Researcher: The target is the Co2+/Mg2+ efflux protein ApaG from Flavobacteriales: MTTALNSGIIISVDSRYEEKFSNPIAKLYLFSYGIRIENKNEGAIQLISRYWKITDSNTHEREVKGEGVIGEKPIIKPGESYTYRSSCDFTTDMGKMSGYYVMKNLESGLNFNVEIPEFSLIVPYKLN

The starting nanobody, numbered sequentially, is: QVQLVESGGGLVQAGGSLRLSCTASGRISSNLIVAWFRQAPGKEREFLATVYARGNSTYYMDSVKGRFTISRDKGKNTVYLQMDSLKPEDTAVYYCTAIWIGRGFEEYWGQGTQVTVSS

The two are predicted to dock like this:
Amino acid sequence: MTTALNSGIIISVDSRYEEKFSNPIAKLYLFSYGIRIENKNEGAIQLISRYWKITDSNTHEREVKGEGVIGEKPIIKPGESYTYRSSCDFTTDMGKMSGYYVMKNLESGLNFNVEIPEFSLIVPYKLN
Amino acid sequence: QVQLVESGGGLVQAGGSLRLSCTASGRISSNLIVAWFRQAPGKEREFLATVYARGNSTYYMDSVKGRFTISRDKGKNTVYLQMDSLKPEDTAVYYCTAIWIGRGFEEYWGQGTQVTVSS
């Protein structure tokens, strides 16, 4: 679990190797990751878009940009949280993800970026 | 919203063959993983095989390796499970599921298709 506080937003990340959907012989390593976004601001915020930088252990990088998350642009009221789970594939048995969300303060109408803390995705049996 | 529809089940004698189909309502892309499961009466759902659309890679459980073949029709949004040398122990309801990488981690399940293998 990796946690960061930025601009009154707490982002927590957990990751899991999905063995049943992976195929190491074919260089397919699938992970799922859960995100919790907690709003500590006084006003409601809306998640507008996401940016991910995905780095494989062989130093290959790719980017993902998109509207919302999992097809949603959630509104998170003061003191509330939003949780979702998604997935990412790698060609090696470890990598990392980082990025940011674009959020909108619904009281001011202004957008702001919230950094997503970098987290590692490592096949558990490689940690020994 | 994505829907998966299984078809091709039926009654077959031991040693026979069946071809199951799993058709997705959405576009099959390089970010798709499709898996087959089965559930016999009174038993837990059993994972069988998977195919990843990127690179067309496949994986099989030992219980079906060499007898079952998973494949994909690039033009028809369809994944197949070819089942050869069927045994009475293969009698079950067969399900497909799909994961769209980067679009959540929700497993979609159809209603299943019954396969019955008589001795």

Modeller: All structures and outcomes here are model predictions, so experiments might show something different.

Researcher: The first trial makes R103S and G104E in the binder's CDR3. Does that help or hurt?

Modeller: It is predicted to help. The starting nanobody has no reliable placement on the target, but now Ser103 hydrogen-bonds through its backbone to target Ser86, and Glu104 rests against target Ile70. Removing an arginine near target Arg85 may ease repulsion, though either edit could be responsible. This becomes the working design.

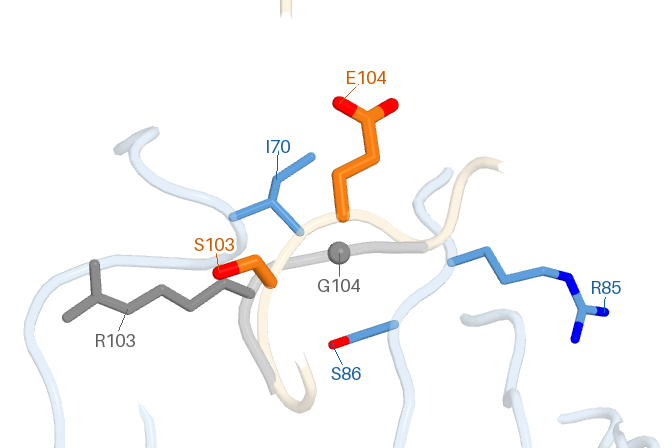
R103S and G104E near target Ile70, Arg85 and Ser86, with old side chains gray, new ones orange and target residues blue. Dashes in these pictures mark polar contacts in a single prediction; the text follows the consensus of the predictions, so the two can differ.

Researcher: How would you rate I99V with E104D, both in CDR3: positive, negative or null for affinity?

Modeller: Negative, the model suggests. Each side chain loses a carbon yet keeps its partner, target Phe21 for position 99 and target Ile70 for 104. Elsewhere, binder Ile33 loses touch with target Leu28. The fit may be looser, but neither edit can be singled out, and the pair is dropped.

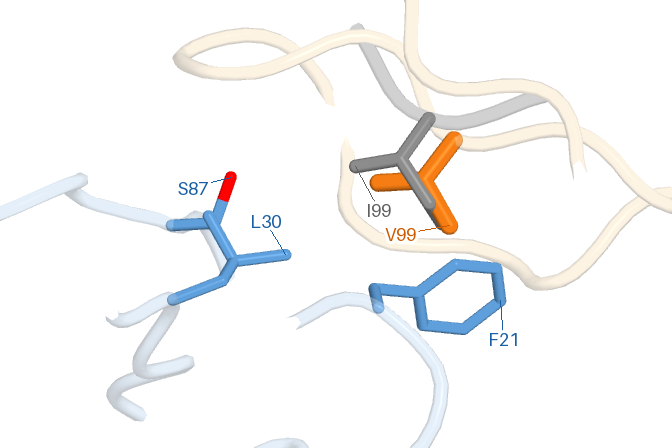
I99V with target Phe21, Leu30 and Ser87.

Researcher: True or false: Y59E in CDR2 with T97S in CDR3 would favor binding.

Modeller: False; they are expected to disfavor it. Binder Tyr59 lies against target Asn23 and Ile25, whereas glutamate finds no lasting partner. Ser97, lacking threonine's methyl, only grazes target Phe21. Binder Val-like or not, the nearby loop also shifts: Ile99 gains target Leu30, but Ile101 loses target Cys88 and Gly102 its backbone pairing with target Ser87. Lost nonpolar surface is a plausible cause, and the working design stands.

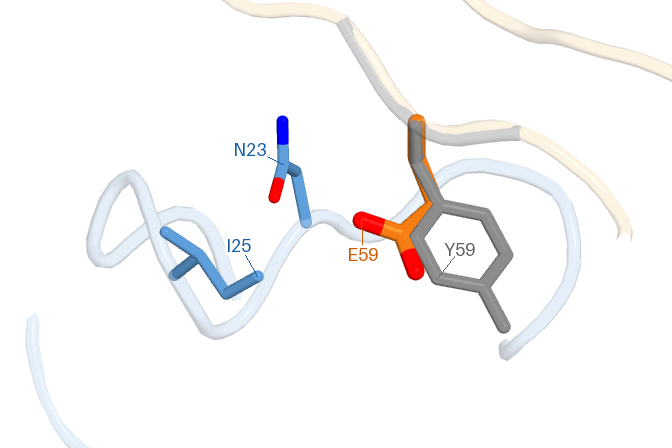
Y59E beside target Asn23 and Ile25, with the old binder laid onto the new pose.

Researcher: Were the binder to carry F105E in CDR3, how would it fare?

Modeller: Far worse, by prediction, with no dependable pose left. Binder Phe105 spreads over target Glu18, Ser32, Arg85 and Ser86, and pairs backbone to backbone with Arg85. Glutamate gives up that broad ring and would bring a negative charge near Glu18. This lone edit suggests Phe105 is an anchor, and it stays.

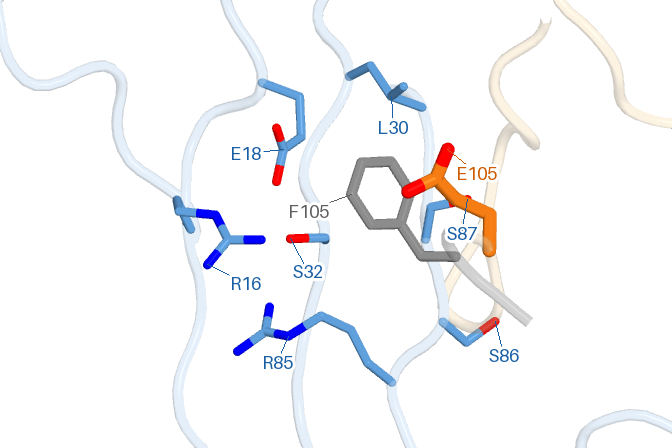
F105E laid onto the earlier design's pose, near target Glu18, Ser32, Arg85 and Ser86.

Researcher: Can I101H with E107V, both in CDR3, be regarded as beneficial?

Modeller: No, the computed effect is highly detrimental, and the placement becomes uncertain. Binder Ile101 sits against target Leu30, Cys88 and Asp89, where a polar ring may fit poorly. Binder Glu107 touches target Phe21 and forms a salt bridge with target Lys20. Valine would relieve its repulsion with target Glu18 but forfeit the bridge. Either edit could do the damage, and neither is kept.

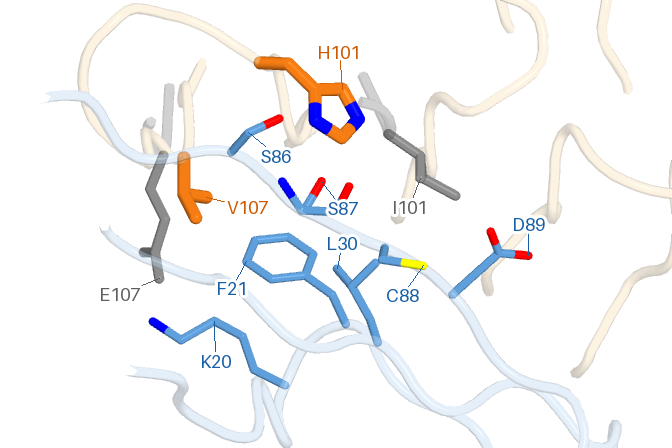
I101H and E107V laid onto the earlier design's pose, near target Lys20, Phe21, Leu30, Cys88 and Asp89.

Researcher: Does G102L in CDR3 help or hurt?

Modeller: Neither, in the prediction. Binder Gly102 pairs with the backbone of target Ser87 and makes further hydrogen bonds to target Ser86 and Ser87. Leucine keeps the pairing, loses the other bonds and adds packing against target Cys88. The trade appears to balance, so glycine stays.

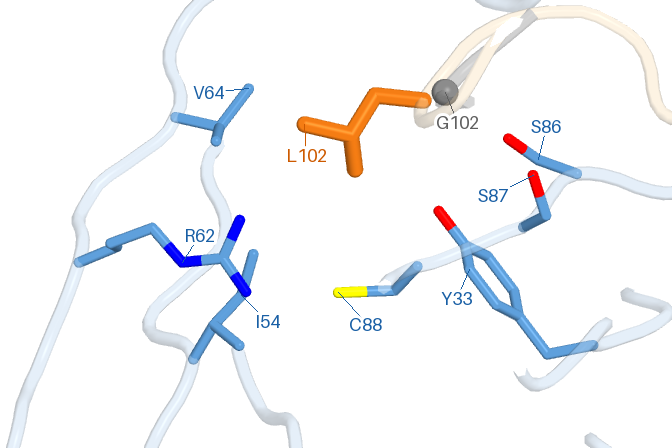
G102L with target Ser86, Ser87 and Cys88.

Researcher: Rate Y52W in CDR2 for affinity.

Modeller: Positive, according to the model. Binder Tyr52 touches only target Leu28. Tryptophan also reaches target Phe21, Leu30 and Asp89, and hydrogen-bonds to the backbone of Phe21. Its larger ring, with an NH to donate, seems suited to this largely hydrophobic patch. Binder Ala35 now meets target Phe21 and binder Ser57 bonds to target Asn23, although binder Ile33 leaves Leu28. Trp52 joins the working design.

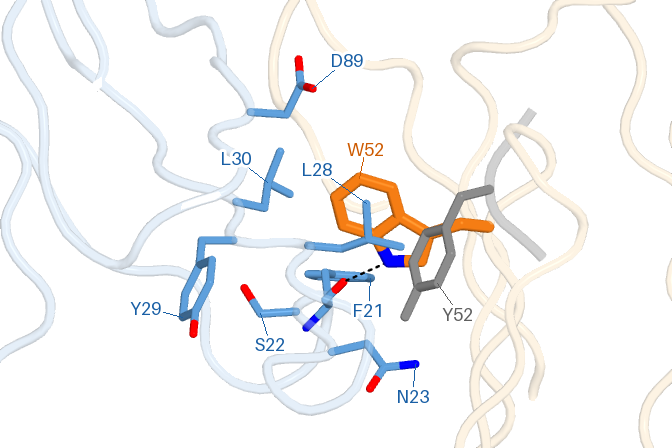
Y52W among target Phe21, Leu28, Leu30 and Asp89.

Researcher: True or false: I33V in CDR1 with E104L in CDR3 would favor binding.

Modeller: False; predicted binding is about unchanged. Binder Ile33 contacts target Phe21 and Leu30, while the shorter valine reaches only Phe21. Leu104 lies against target Ile70 as glutamate does, so that contact needs no charge. Binder Ser57 loses its bond to target Asn23. The edits could be individually neutral or offset each other, and neither carries forward.

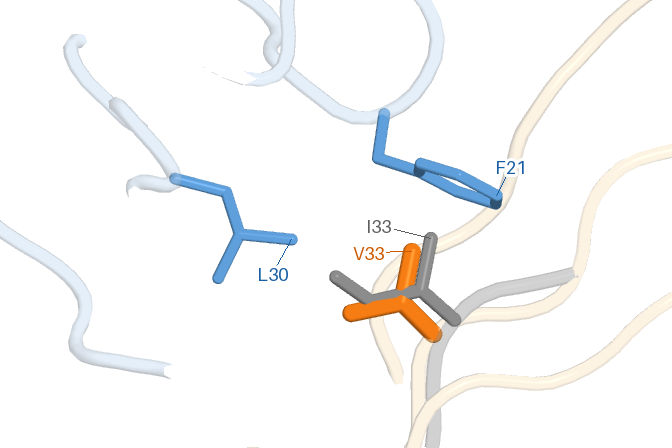
I33V with target Phe21 and Leu30.

Researcher: How would the binder fare with S30D in CDR1 and T58A in CDR2?

Modeller: Likely better than the working design, in the model. Binder position 30 makes no steady contact before or after. Thr58 has a backbone hydrogen bond to target Asn23, which Ala58 merely brushes, and binder Ser57 loses its bond there too. Binder Trp52 does pick up target Tyr29, but the contacts don't really explain the gain. Both edits are kept.

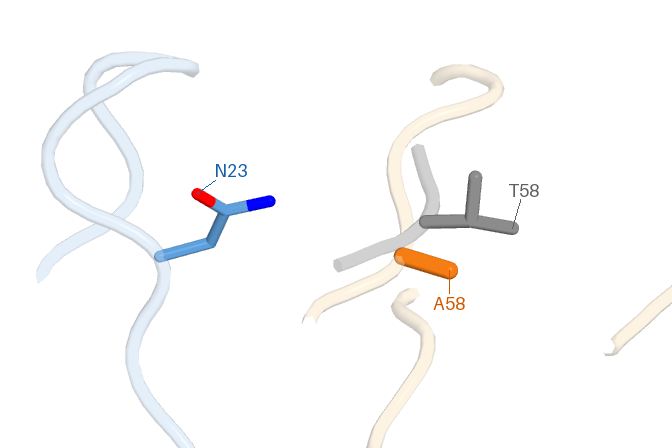
T58A beside target Asn23.

Researcher: Is I33F in CDR1 with I101L in CDR3 beneficial for engaging the target?

Modeller: No, it is predicted to be very detrimental, leaving no trustworthy pose. Both binder isoleucines contact target Leu30, with Ile33 also on target Phe21 and Ile101 on target Cys88 and Asp89. The replacements are still hydrophobic, so shape is the likely problem: phenylalanine is bulkier, and leucine branches farther out. Their effects can't be separated, and both isoleucines remain.

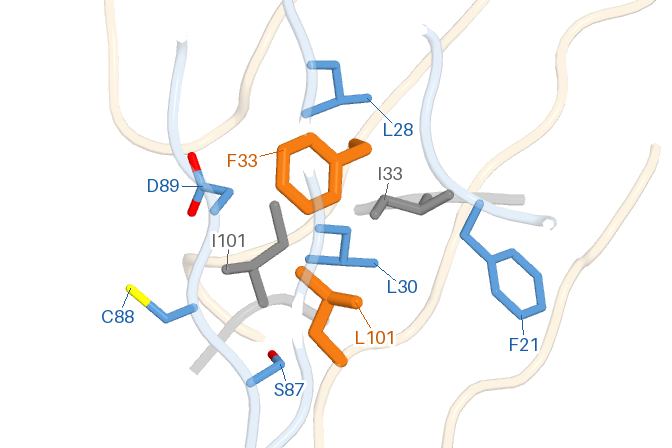
I101L and I33F around target Phe21, Leu30, Cys88 and Asp89.

Researcher: Do W100Q and G102T in CDR3 help or hurt?

Modeller: They are predicted to hurt greatly, and the binder has no convincing placement. Its Trp100 only skims target Ser87, but the ring may support the loop's shape. Threonine, branched close to the backbone, might disturb the bonds from Gly102 to target Ser86 and Ser87. Since leucine is tolerated at 102, simply having a side chain seems an unlikely cause. The pair is discarded.

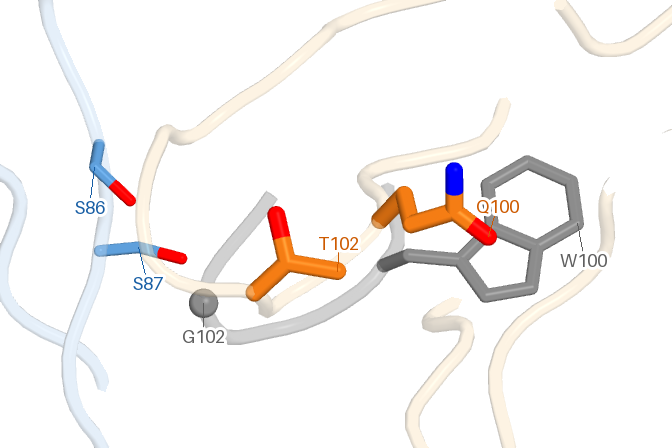
G102T and W100Q laid onto the earlier design's pose, beside target Ser86 and Ser87.

Researcher: What rating do S29D in CDR1 and A53W in CDR2 get for affinity?

Modeller: Positive, as computed. Neither binder position holds a contact with the target before or after, so the interface offers no explanation. An indirect effect on loop shape is possible. Both enter the working design.

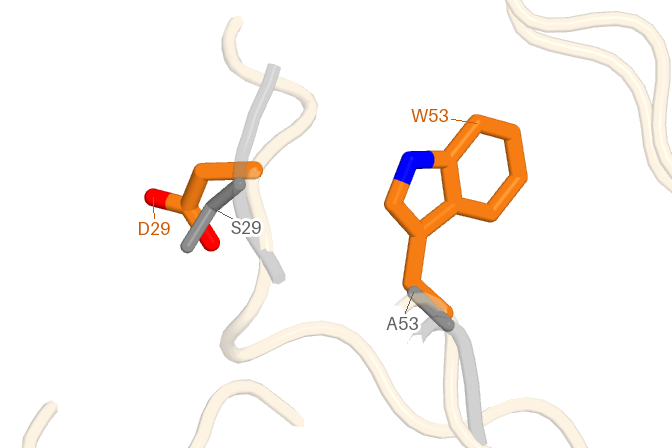
S29D and A53W, with no target residue close enough to draw.

Researcher: True or false: I99V with W100Y in CDR3 would favor binding.

Modeller: True, the model predicts. Binder Val99 stays on target Phe21, and Tyr100 makes a backbone hydrogen bond to target Ser87, which tryptophan hardly reaches. Binder Ala58 bonds to target Asn23, and binder Tyr59 gains target Pro24. In exchange, binder Trp52 loses target Leu30, Ile101 loses Cys88 and Gly102 loses its bond to Ser86. The binder seems to settle a little differently. I99V also appears in the unfavorable pair with E104D, so its effect may be small or depend on its neighbors. Both edits carry forward.

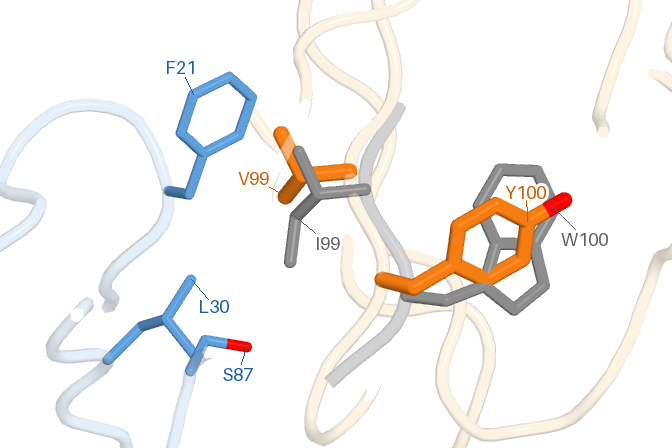
I99V and W100Y with target Phe21, Leu30 and Ser87.

Researcher: Were the binder to carry Y100K and G102D in CDR3, how would it compare?

Modeller: It is expected to fare far worse. Both positions keep their backbone bonds to target Ser87, but Asp102 puts a negative charge close to target Asp89, and binder Tyr59 slips off target Pro24. Repulsion is a plausible cause, as is losing the ring at 100, a change shared with W100Q. The working design is unchanged.

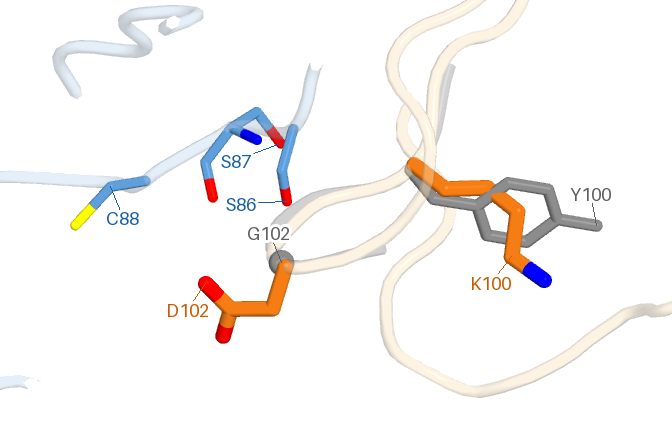
G102D and Y100K beside target Ser86, Ser87 and Cys88.

Researcher: Can Y59I in CDR2 with F105Y in CDR3 be considered beneficial?

Modeller: No, the modelled effect is detrimental. Binder Ile59 keeps target Asn23 but loses Pro24 and Ile25 on the target's short helix. Tyr105 retains most of phenylalanine's contacts and adds a hydrogen bond to target Glu18, though it no longer touches Ser87. Binder Thr50 also gains a bond to the backbone of target Lys20 and a contact with Phe21. These gains may not repay the lost packing, and neither edit is kept.

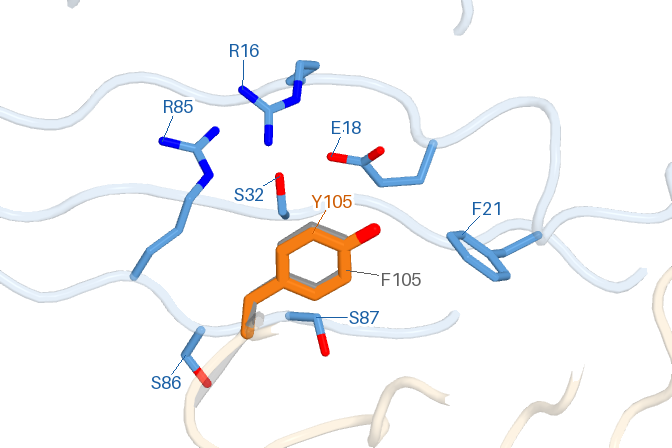
F105Y among target Glu18, Ser32, Arg85, Ser86 and Ser87.

Researcher: Which design is best overall?

Modeller: The one carrying S29D, S30D, Y52W, A53W, T58A, I99V, W100Y, R103S and G104E. It has a confident interface and is predicted to bind far better than the start: QVQLVESGGGLVQAGGSLRLSCTASGRIDDNLIVAWFRQAPGKEREFLATVWWRGNSAYYMDSVKGRFTISRDKGKNTVYLQMDSLKPEDTAVYYCTAVYIGSEFEEYWGQGTQVTVSS

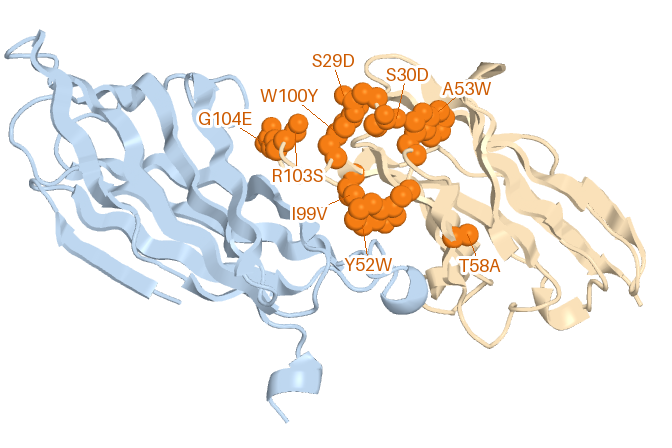
The whole final complex, with the target pale blue, the binder pale orange and side chains that differ from the start as orange spheres.

Researcher: What does this target want from a binder?

Modeller: The predictions favor a CDR3 that hydrogen-bonds through its backbone along target Arg85 to Ser87, anchored by Phe105. They also favor close packing around target Phe21 and Leu30, shared among binder Ile33, Thr97, Val99 and Ile101, with tryptophan at 52 reaching target Phe21 and Leu28. Binder Tyr59 covers target Asn23 to Ile25. Salt bridges join binder Glu107 to target Lys20 and binder Arg54 to target Asp89, though neither is tested alone.

The clearest thing to avoid is glutamate at binder position 105. From paired edits, the predictions also caution against removing the rings at 59 and 100, enlarging 33, reshaping 101, or placing an acid at 102 near target Asp89.